Side-chain swaps in a minibinder for an Exiguobacterium DNA-binding protein

The target, a DNA-binding protein from Exiguobacterium or possibly one domain of it: MSDMEEAIEALRLAANGKNELTANTYFRWQLNTQYPTVAEILMLFGSWQIALERAEIGQIRVVYTKSDIIEALRAAKAELEPFTSATYREWAQRHQAPSLTDIVHQFNSWQQALSEADILKERVQEMERRIIESLLEAQEALPALTSQAYTKWAVGKNRPTVATIARRYGSWTNALEIIGIELPRKRWTEEEVLLVLARARHETEHLTIASYQRFSEGQDVPSIGVITSLFGSWSNAIMVLMNQQDS

The starting 90-residue minibinder: MVERIRRLIERLEDAYENGGGNAIPRMYPPLDEMEDVMNVYDARLLNHKVSDDPDDEDAAEELAEMRRLMIIFMARLDRYMRAALRRARQ

Predicted complex (target, then binder):
Amino acid sequence: MSDMEEAIEALRLAANGKNELTANTYFRWQLNTQYPTVAEILMLFGSWQIALERAEIGQIRVVYTKSDIIEALRAAKAELEPFTSATYREWAQRHQAPSLTDIVHQFNSWQQALSEADILKERVQEMERRIIESLLEAQEALPALTSQAYTKWAVGKNRPTVATIARRYGSWTNALEIIGIELPRKRWTEEEVLLVLARARHETEHLTIASYQRFSEGQDVPSIGVITSLFGSWSNAIMVLMNQQDS
Amino acid sequence: MVERIRRLIERLEDAYENGGGNAIPRMYPPLDEMEDVMNVYDARLLNHKVSDDPDDEDAAEELAEMRRLMIIFMARLDRYMRAALRRARQ
């Protein structure tokens, strides 16, 4: 029996057929027993209300499937401008559709439900477009595109913040690299890349894109993108490396 | 809310350490207030889960700290209450 199953059993016993159970009542009930404590229940479930829901303590609900919820989300998306959790709440009331609580029950969060309905992907793509457009505009306006200069440039312009950009791409520098803005000062030659690839080949059992990426962590070495750009493909780079070692 | 929970932990510890023969009844009022805090936490957690703002790190950090402190309170309450009950039976 899992720790969660034991906790659910204890909660049901303490509730004794009632549709409610407070943490105070449960604490008093379990105090001289071997049943899980309130602290243990909170660790297992995250909150008291979630624990009660898992133990089926409370009012009986209509249980919507994930498919029902996805269908409702897409129908609401087609009608609502803007599409937000607040506008969805009003829409769902009018249409007798799954509530936000029903959605959280099945998907754990609003954002997860949007992801599984393929709605979040569209919103992520729009933010990426906004970031790219803002960085390209700032690049033209600024002599050096640093995060400090961007922040000052963006004041009052309603543009994505440095924090938003860095969070999406891992760092400010990564964002510039991925978008192709202001490449690192180090310019790799084919000869330098082949020396790094030779070292990587010696230090790995099998030199692949994956093993090279693990090898490259924390090192100042060329990216897969640089290697592909210089040699046309990963495979070509490896072929050139192998031909050097045969001559 | 985080400071409210910290003060509740202090009240619990004072009740246990300085309550003497009244330790047991003095630990229940902080528990009653913690129950209210747990209700507020549940409501805020739901609001966070339905949020359109996936990048609200301040709300997430506050919820995580509230949860951590609530667990500490309840773990200490359990330990102190069991200890106080053993003393009362001797």
């Amino acid at each position: 029996m899992s720790d969660m199953e034991e906790a659910i059993e204890a909660l049901r016993l303490a509730a004794n057929g009632k549709n409610e159970l407070t943490a105070n009542t449960y604490f008093r009930w379990q105090l001289n027993t071997q049943y899980p404590t309130v602290a243990e229940i909170l660790m297992l479930f995250g909150s008291w209300q979630i624990a009660l829901e898992r133990a089926e303590i409370g009012q009986i609900r209509v249980v919507y499937t994930k498919s029902d919820i996805i269908e409702a989300l897409r129908a609401a998306k087609a009608e609502l401008e803007p599409f937000t959790s607040a506008t969805y709440r009003e829409w769902a009331q009018r249409h007798q559709a799954p509530s936000l609580t029903d959605i959280v029950h099945q998907f754990n969060s609003w954002q997860q439900a949007l992801s599984e309905a393929d709605i979040l992907k569209e919103r992520v793509q729009e933010m990426e477009r906004r970031i790219i457009e803002s960085l390209l505009e700032a690049q033209e306006a600024l002599p050096a595109l640093t995060s400090q200069a961007y922040t000052k440039w963006a004041v009052g312009k309603n543009r994505p913040t440095v924090a938003t950009i860095a969070r999406r791409y891992g760092s400010w520098t990564n964002a510039l690299e991925i978008i192709g803005i202001e490449l690192p000062r180090k310019r790799w030659t084919e000869e330098e890349v082949l020396l790094v690839l030779a070292r990587a080949r010696h230090e790995t059992e099998h030199l692949t894109i994956a093993s090279y990426q693990r090898f490259s962590e924390g090192q100042d070495v060329p990216s897969i993108g640089v290697i592909t750009s210089l040699f046309g493909s990963w495979s070509n780079a490896i072929m050139v490396l192998m031909n050097q070692q045969d001559s | 809310m985080v400071e409210r929970i910290r003060r509740l932990i202090e009240r619990l510890e004072d009740a246990y350490e300085n309550g003497g023969g009244n330790a047991i009844p003095r630990m229940y009022p902080p528990l009653d207030e913690m129950e209210d805090v747990m209700n507020v936490y549940d409501a805020r957690l739901l609001n966070h889960k339905v949020s359109d703002d996936p990048d609200d790190e301040d709300a997430a950090e506050e919820l995580a700290e509230m949860r951590r402190l609530m667990i500490i309170f309840m773990a200490r309450l359990d330990r102190y209450m069991r200890a106080a009950l053993r003393r009362a039976r001797q």

The binder's second and third helices initially cover a largely helical target patch that includes Phe27, Leu31, Val38, Leu42 and Met43. The end of the second helix and the following loop reach further target residues, among them Ser85, Trp110 and Arg123. All structures and outcomes here are computed predictions, not measurements.

1. Problem: What happens when the binder changes valine 50 to methionine and leucine 85 to histidine? Solution: Predicted binding is unchanged. At the end of the second helix, Met50 keeps a backbone hydrogen bond to target Ser85 and extends its packing from target Leu100 to Thr101. His85, like the leucine, only grazes the target. Neither swap is kept.

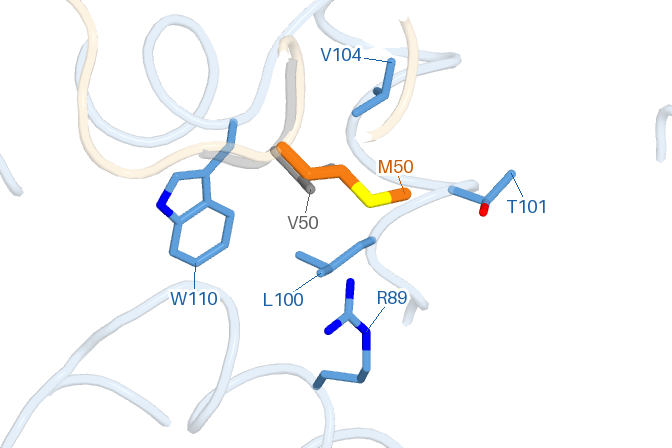
Valine 50 to methionine near target Leu100 and Thr101, with the old side chain gray, the new one orange and target residues blue. Only one of the repeated predictions is pictured each time, with dashes for its possible hydrogen bonds; the text follows the consensus of the predictions, so the two can differ.

2. Problem: How does the second helix take leucine 31 to phenylalanine and methionine 38 to leucine? Solution: The candidate ranks about the same and is set aside. Binder Phe31 rests against target Asn24 and Phe27, as the leucine does. Binder Leu38, shorter and branched, largely loses the methionine's packing against target Ala23, Leu42 and Trp48, without an evident net cost.

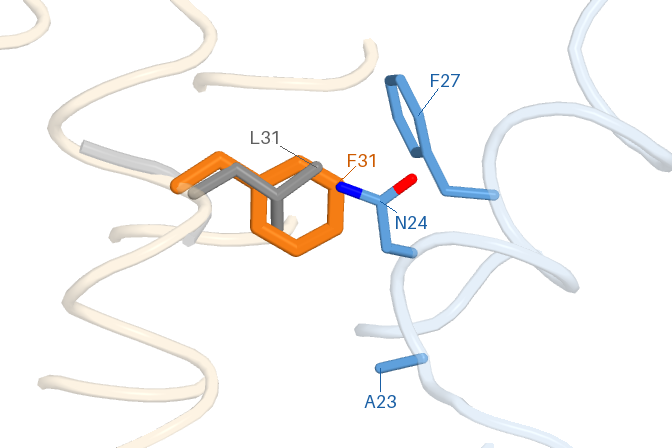
Leucine 31 to phenylalanine beside target Ala23, Asn24 and Phe27.

3. Problem: What follows from lysine 49 to isoleucine and methionine 74 to phenylalanine? Solution: The modelled interface improves, and both swaps are carried forward. Binder Ile49 stays against target Val104 but gives up hydrogen bonds to Asn108 and Trp110. In the third helix, Phe74 retains target Val38 and Ala39 and adds Ala23 and Leu42. A broad ring plausibly covers this nonpolar patch better, although neither swap is tested alone.

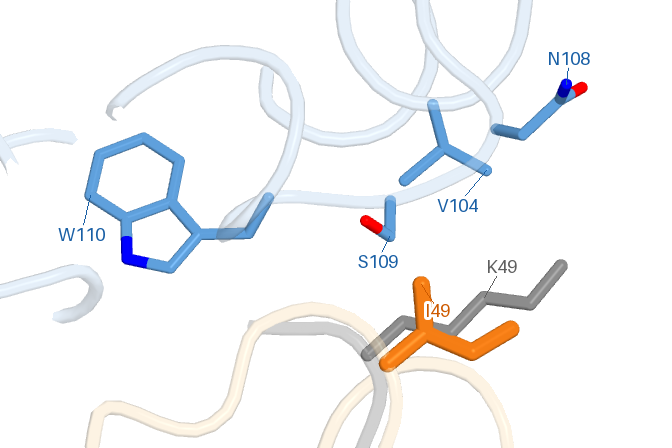
Lysine 49 to isoleucine near target Val104, Asn108 and Trp110, with the old binder laid onto the new pose.

4. Problem: What is the effect of leucine 31 to alanine and glutamate 35 to alanine? Solution: The pair is predicted to weaken binding and is dropped. The binder's leucine lies against target Asn24 and Phe27, and its glutamate against Thr22, whereas the alanines merely brush Asn24. Lost packing is the likely cause, and a new salt bridge from binder Asp32 to target Arg28 does not offset it.

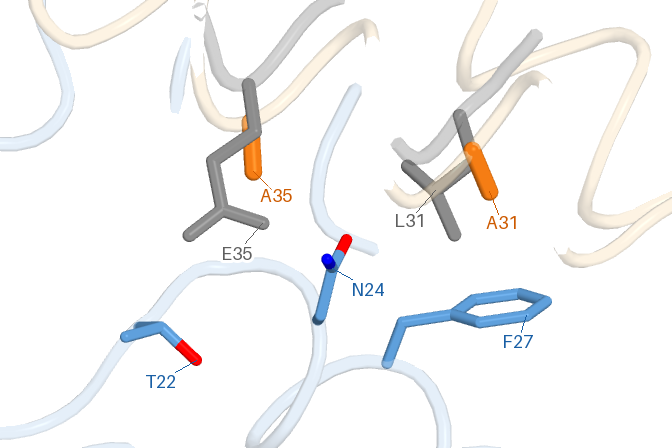
Leucine 31 to alanine and glutamate 35 to alanine, facing target Thr22, Asn24 and Phe27.

5. Problem: How does the loop respond to aspartate 53 to tyrosine and proline 54 to lysine? Solution: The ranking holds level, so the best design so far stays. Binder position 53 has no lasting target contact with either residue, and Lys54 loses the proline's contact with target Gln111. That contact appears to matter little.

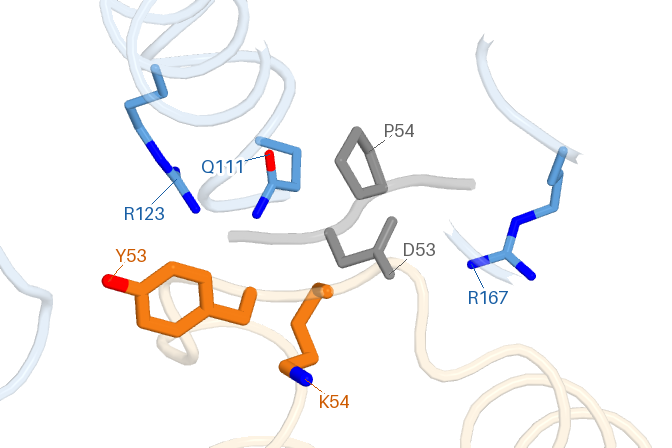
Aspartate 53 to tyrosine and proline 54 to lysine, with target Gln111, Arg123 and Arg167.

6. Problem: What comes of valine 50 to tyrosine and methionine 70 to tryptophan? Solution: The modelled interface deteriorates sharply, and the candidate is discarded. Binder Tyr50 still meets target Ser85 and Leu100 but lacks the valine's backbone hydrogen bond. Trp70 sits against target Leu42 as the methionine does, while binder Met38 loses touch with that leucine. Crowding by either large ring could be responsible.

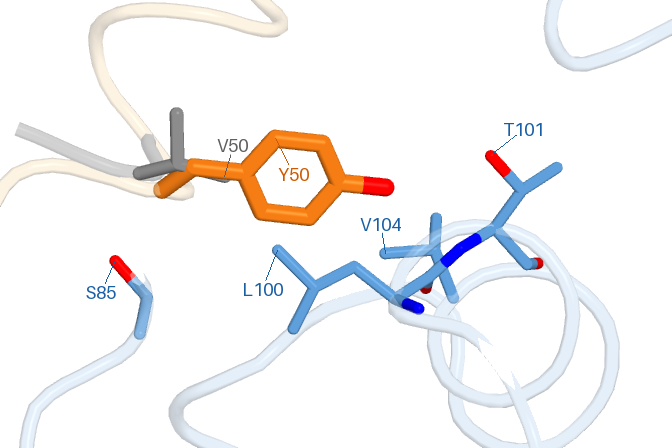
Valine 50 to tyrosine near target Ser85 and Leu100, with the old binder superimposed on the new pose.

7. Problem: Where do aspartate 52 to glutamate and phenylalanine 74 to leucine leave the design? Solution: Predicted binding is essentially unchanged, and neither is adopted. Binder Glu52 loses the aspartate's salt bridge to target Arg123 and its hydrogen bonds to Ser85 and Trp110. Leu74 covers only target Val38 and Ala39. Hydrogen bonds gained from binder Asp78 and Arg82 to target Gln30 may compensate.

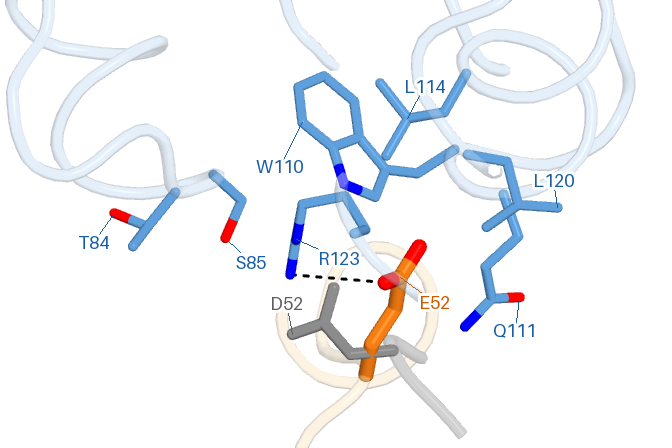
Aspartate 52 to glutamate amid target Ser85, Trp110 and Arg123.

8. Problem: What do glutamate 35 to glutamine and serine 51 to leucine do? Solution: They leave the ranking about where it is and are not retained. Binder Gln35 stays on target Thr22 and adds a hydrogen bond to the Ala23 backbone, so a negative charge seems unnecessary here. In the loop, Leu51 loses the serine's faint contact with target Trp110 and Gln111.

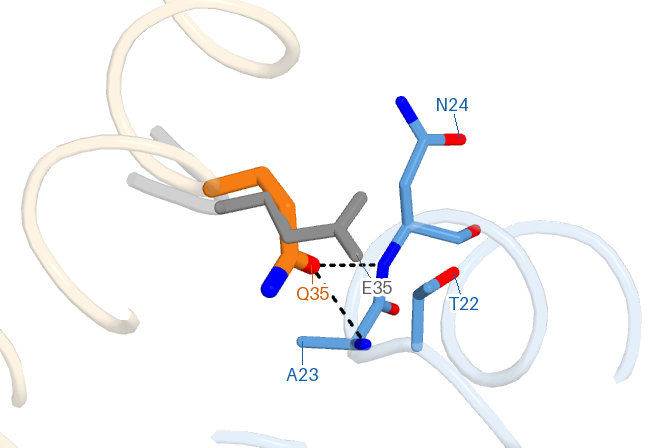
Glutamate 35 to glutamine beside target Thr22, Ala23 and Asn24.

9. Problem: How does the binder fare with serine 51 to tryptophan and arginine 82 to leucine? Solution: Predicted binding is reduced, so both are dropped. Binder Trp51 finds no stable partner, much like leucine there. In the third helix, Leu82 packs against target Leu31 and Asn32, but its side chain cannot make the arginine's hydrogen bond to the Leu31 backbone. That loss may explain the decline, though the bulky tryptophan could contribute.

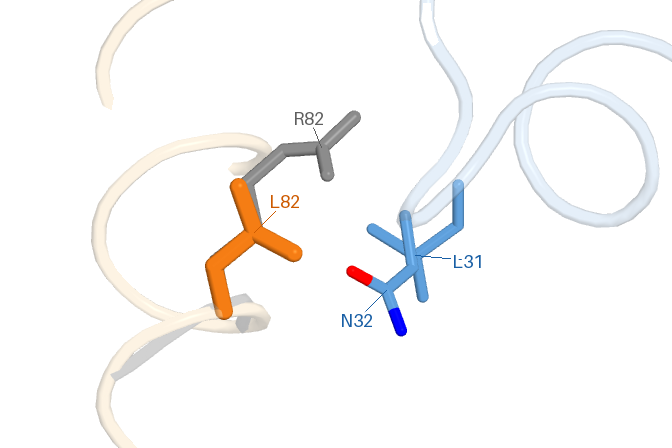
Arginine 82 to leucine by target Leu31 and Asn32, with the old binder laid onto the new pose.

10. Problem: What results from aspartate 53 to arginine and isoleucine 71 to lysine? Solution: This candidate ranks far worse and is rejected. Binder Arg53, at a previously unengaged position, comes close to the like charge of target Arg130. Lys71 keeps the isoleucine's partners, target Leu42 and Met43, but brings a charge to their nonpolar surface. Either repulsion or the cost of burying charge could account for the drop.

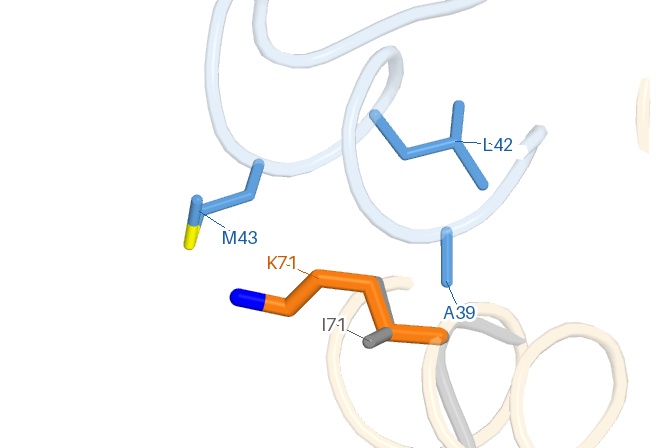
Isoleucine 71 to lysine against target Ala39, Leu42 and Met43, with the old binder overlaid on the new pose.

11. Problem: What happens with aspartate 52 to glutamine and phenylalanine 74 to valine? Solution: These swaps are predicted to diminish binding and are left behind. Neutral Gln52 touches target Arg123 without a salt bridge. Val74 loses target Ala23 and Leu42, and binder Met38 loses target Leu42 and Trp48. Candidate 7 also lacks the salt bridge yet holds level, so thinner packing around the small valine is the likelier cause.

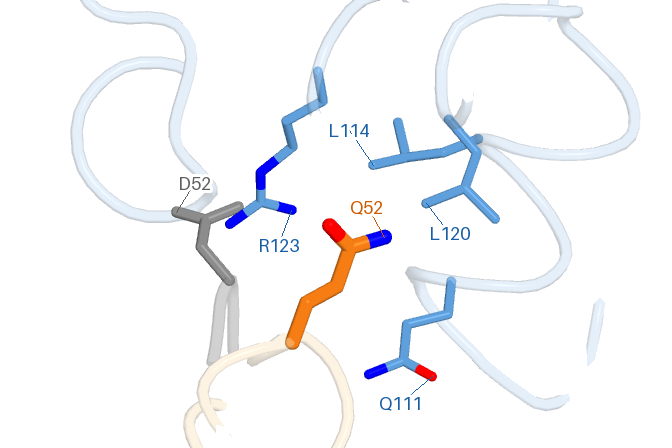
Aspartate 52 to glutamine near target Gln111 and Arg123, with the old binder laid onto the new pose.

12. Problem: How do aspartate 52 to glutamate and aspartate 55 to glutamate affect the loop? Solution: The modelled interface is about as good as before, and the aspartates stay. This time binder Glu52 preserves the salt bridge to target Arg123, though not the hydrogen bonds to Ser85 and Trp110. Binder position 55 only skims target Arg167 with either acid.

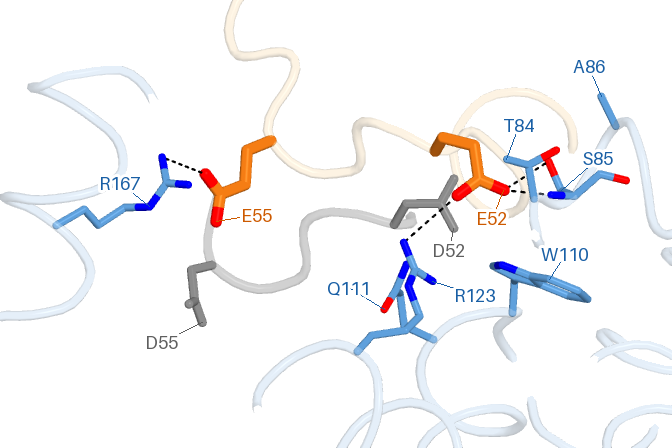
Aspartate 52 to glutamate and aspartate 55 to glutamate, with target Thr84, Arg123 and Arg167.

13. Problem: How does the third helix take arginine 67 to histidine and methionine 81 to tryptophan? Solution: Predicted binding shows no real change, and neither swap is kept. Binder His67 hydrogen-bonds to the target backbone at Leu42 and Gly46 instead of Met43. Trp81 adds target Arg28 to the methionine's partners, Phe27 and Leu31, but binder Tyr28 and Leu31 lose contact with Phe27. Gains and losses seem to cancel.

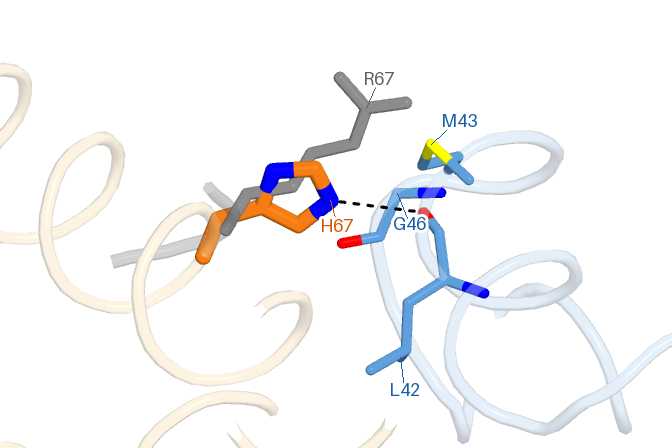
Arginine 67 to histidine beside target Leu42, Met43 and Gly46.

14. Problem: What is the effect of valine 50 to isoleucine and proline 54 to threonine? Solution: The candidate ranks much like the best design so far, which remains in place. Neither new residue holds on to the target, so contacts with its Ser85, Leu100 and Gln111 disappear. This stretch of the binder apparently contributes little.

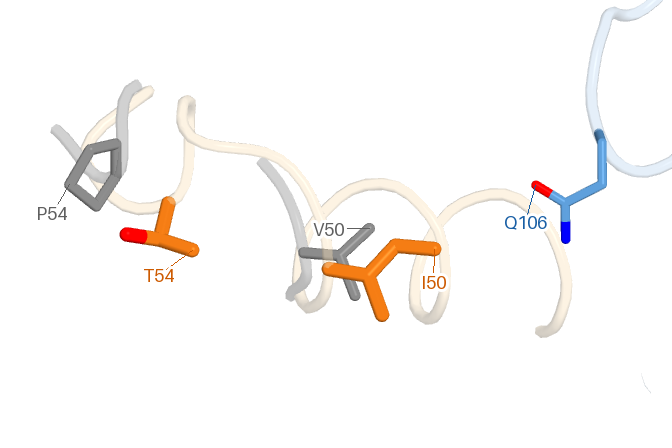
Valine 50 to isoleucine and proline 54 to threonine, with target Gln106 and the old binder overlaid on the new pose.

15. Problem: What follows from aspartate 52 to glutamate and isoleucine 71 to valine? Solution: Predicted binding is again unchanged, and the pair is not adopted. Binder Glu52 now has no lasting contact, further evidence that the salt bridge to target Arg123 is dispensable. Val71 loses target Leu42 but keeps Met43, so a smaller nonpolar residue seems tolerable here.

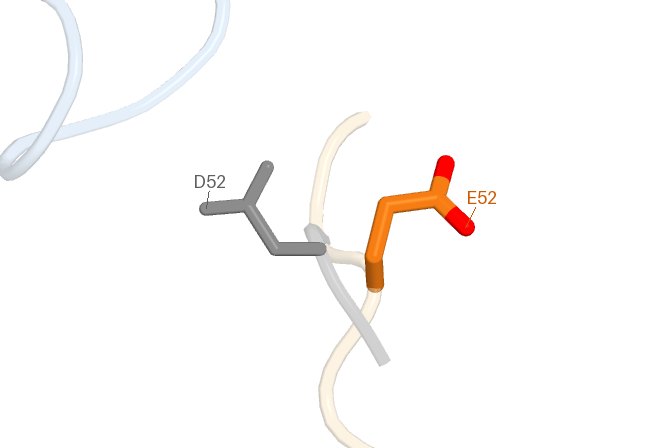
Aspartate 52 to glutamate, with the old binder laid onto the new pose and no target residue close enough to draw.

16. Problem: What comes of proline 54 to histidine and aspartate 78 to glutamine? Solution: The pair is predicted to strengthen binding, and both swaps are kept. Binder His54 loses the proline's contact with target Gln111. In the third helix, the longer Gln78 stays on target Thr37 and adds a hydrogen bond to Gln30, while binder Arg82 gains one to the Thr33 backbone. Other swaps at position 54 accompany no gain, so glutamine is the likelier contributor, though it is not tested alone.

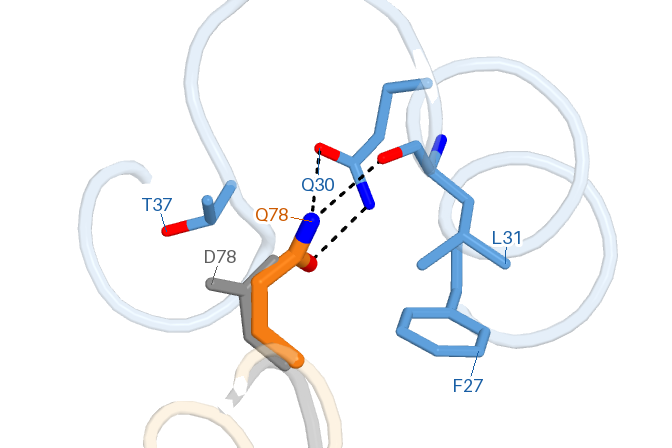
Aspartate 78 to glutamine among target Phe27, Gln30, Leu31 and Thr37.

The best design overall is candidate 16, which ranks better than the start and has a confidently predicted interface. It carries lysine 49 to isoleucine, proline 54 to histidine, methionine 74 to phenylalanine and aspartate 78 to glutamine.

Its sequence: MVERIRRLIERLEDAYENGGGNAIPRMYPPLDEMEDVMNVYDARLLNHIVSDDHDDEDAAEELAEMRRLMIIFFARLQRYMRAALRRARQ

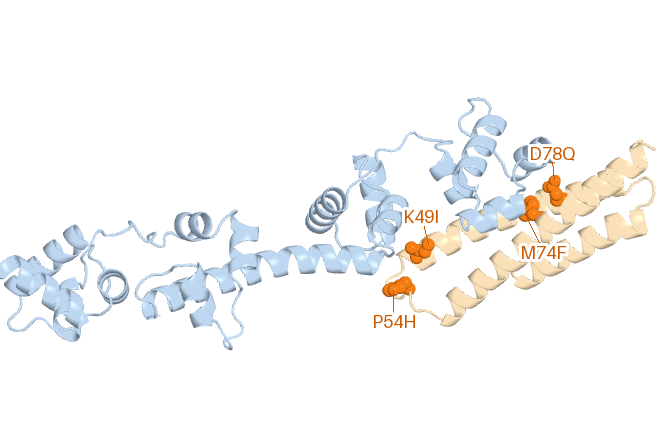
The whole final complex, with the target pale blue, the binder pale orange and side chains that differ from the start as orange spheres.

What does this target want from a binder? The predictions favor two helices presenting nonpolar side chains to the target's Phe27, Leu31, Val38, Ala39, Leu42 and Met43. On the binder, that means phenylalanine at 74 (leucine is tolerated), isoleucine or valine at 71, leucine or phenylalanine at 31, and packing from Met38, Leu77 and Met81.

Around this core, they favor hydrogen-bonding side chains: binder Gln78 for target Gln30, Arg82 and arginine or histidine at 67 for the target backbone, and Asp32 and Asp42 for target Asn24 and Ser47. Binder positions 49 to 55 make no steady contact in the final model and accept many swaps.

Because swaps come in pairs, the cautions apply to pairs too. The predictions disfavor alanines at binder positions 31 and 35, large rings at 50 and 70, positive charges at 53 and 71, tryptophan at 51 with leucine at 82, and glutamine at 52 with valine at 74.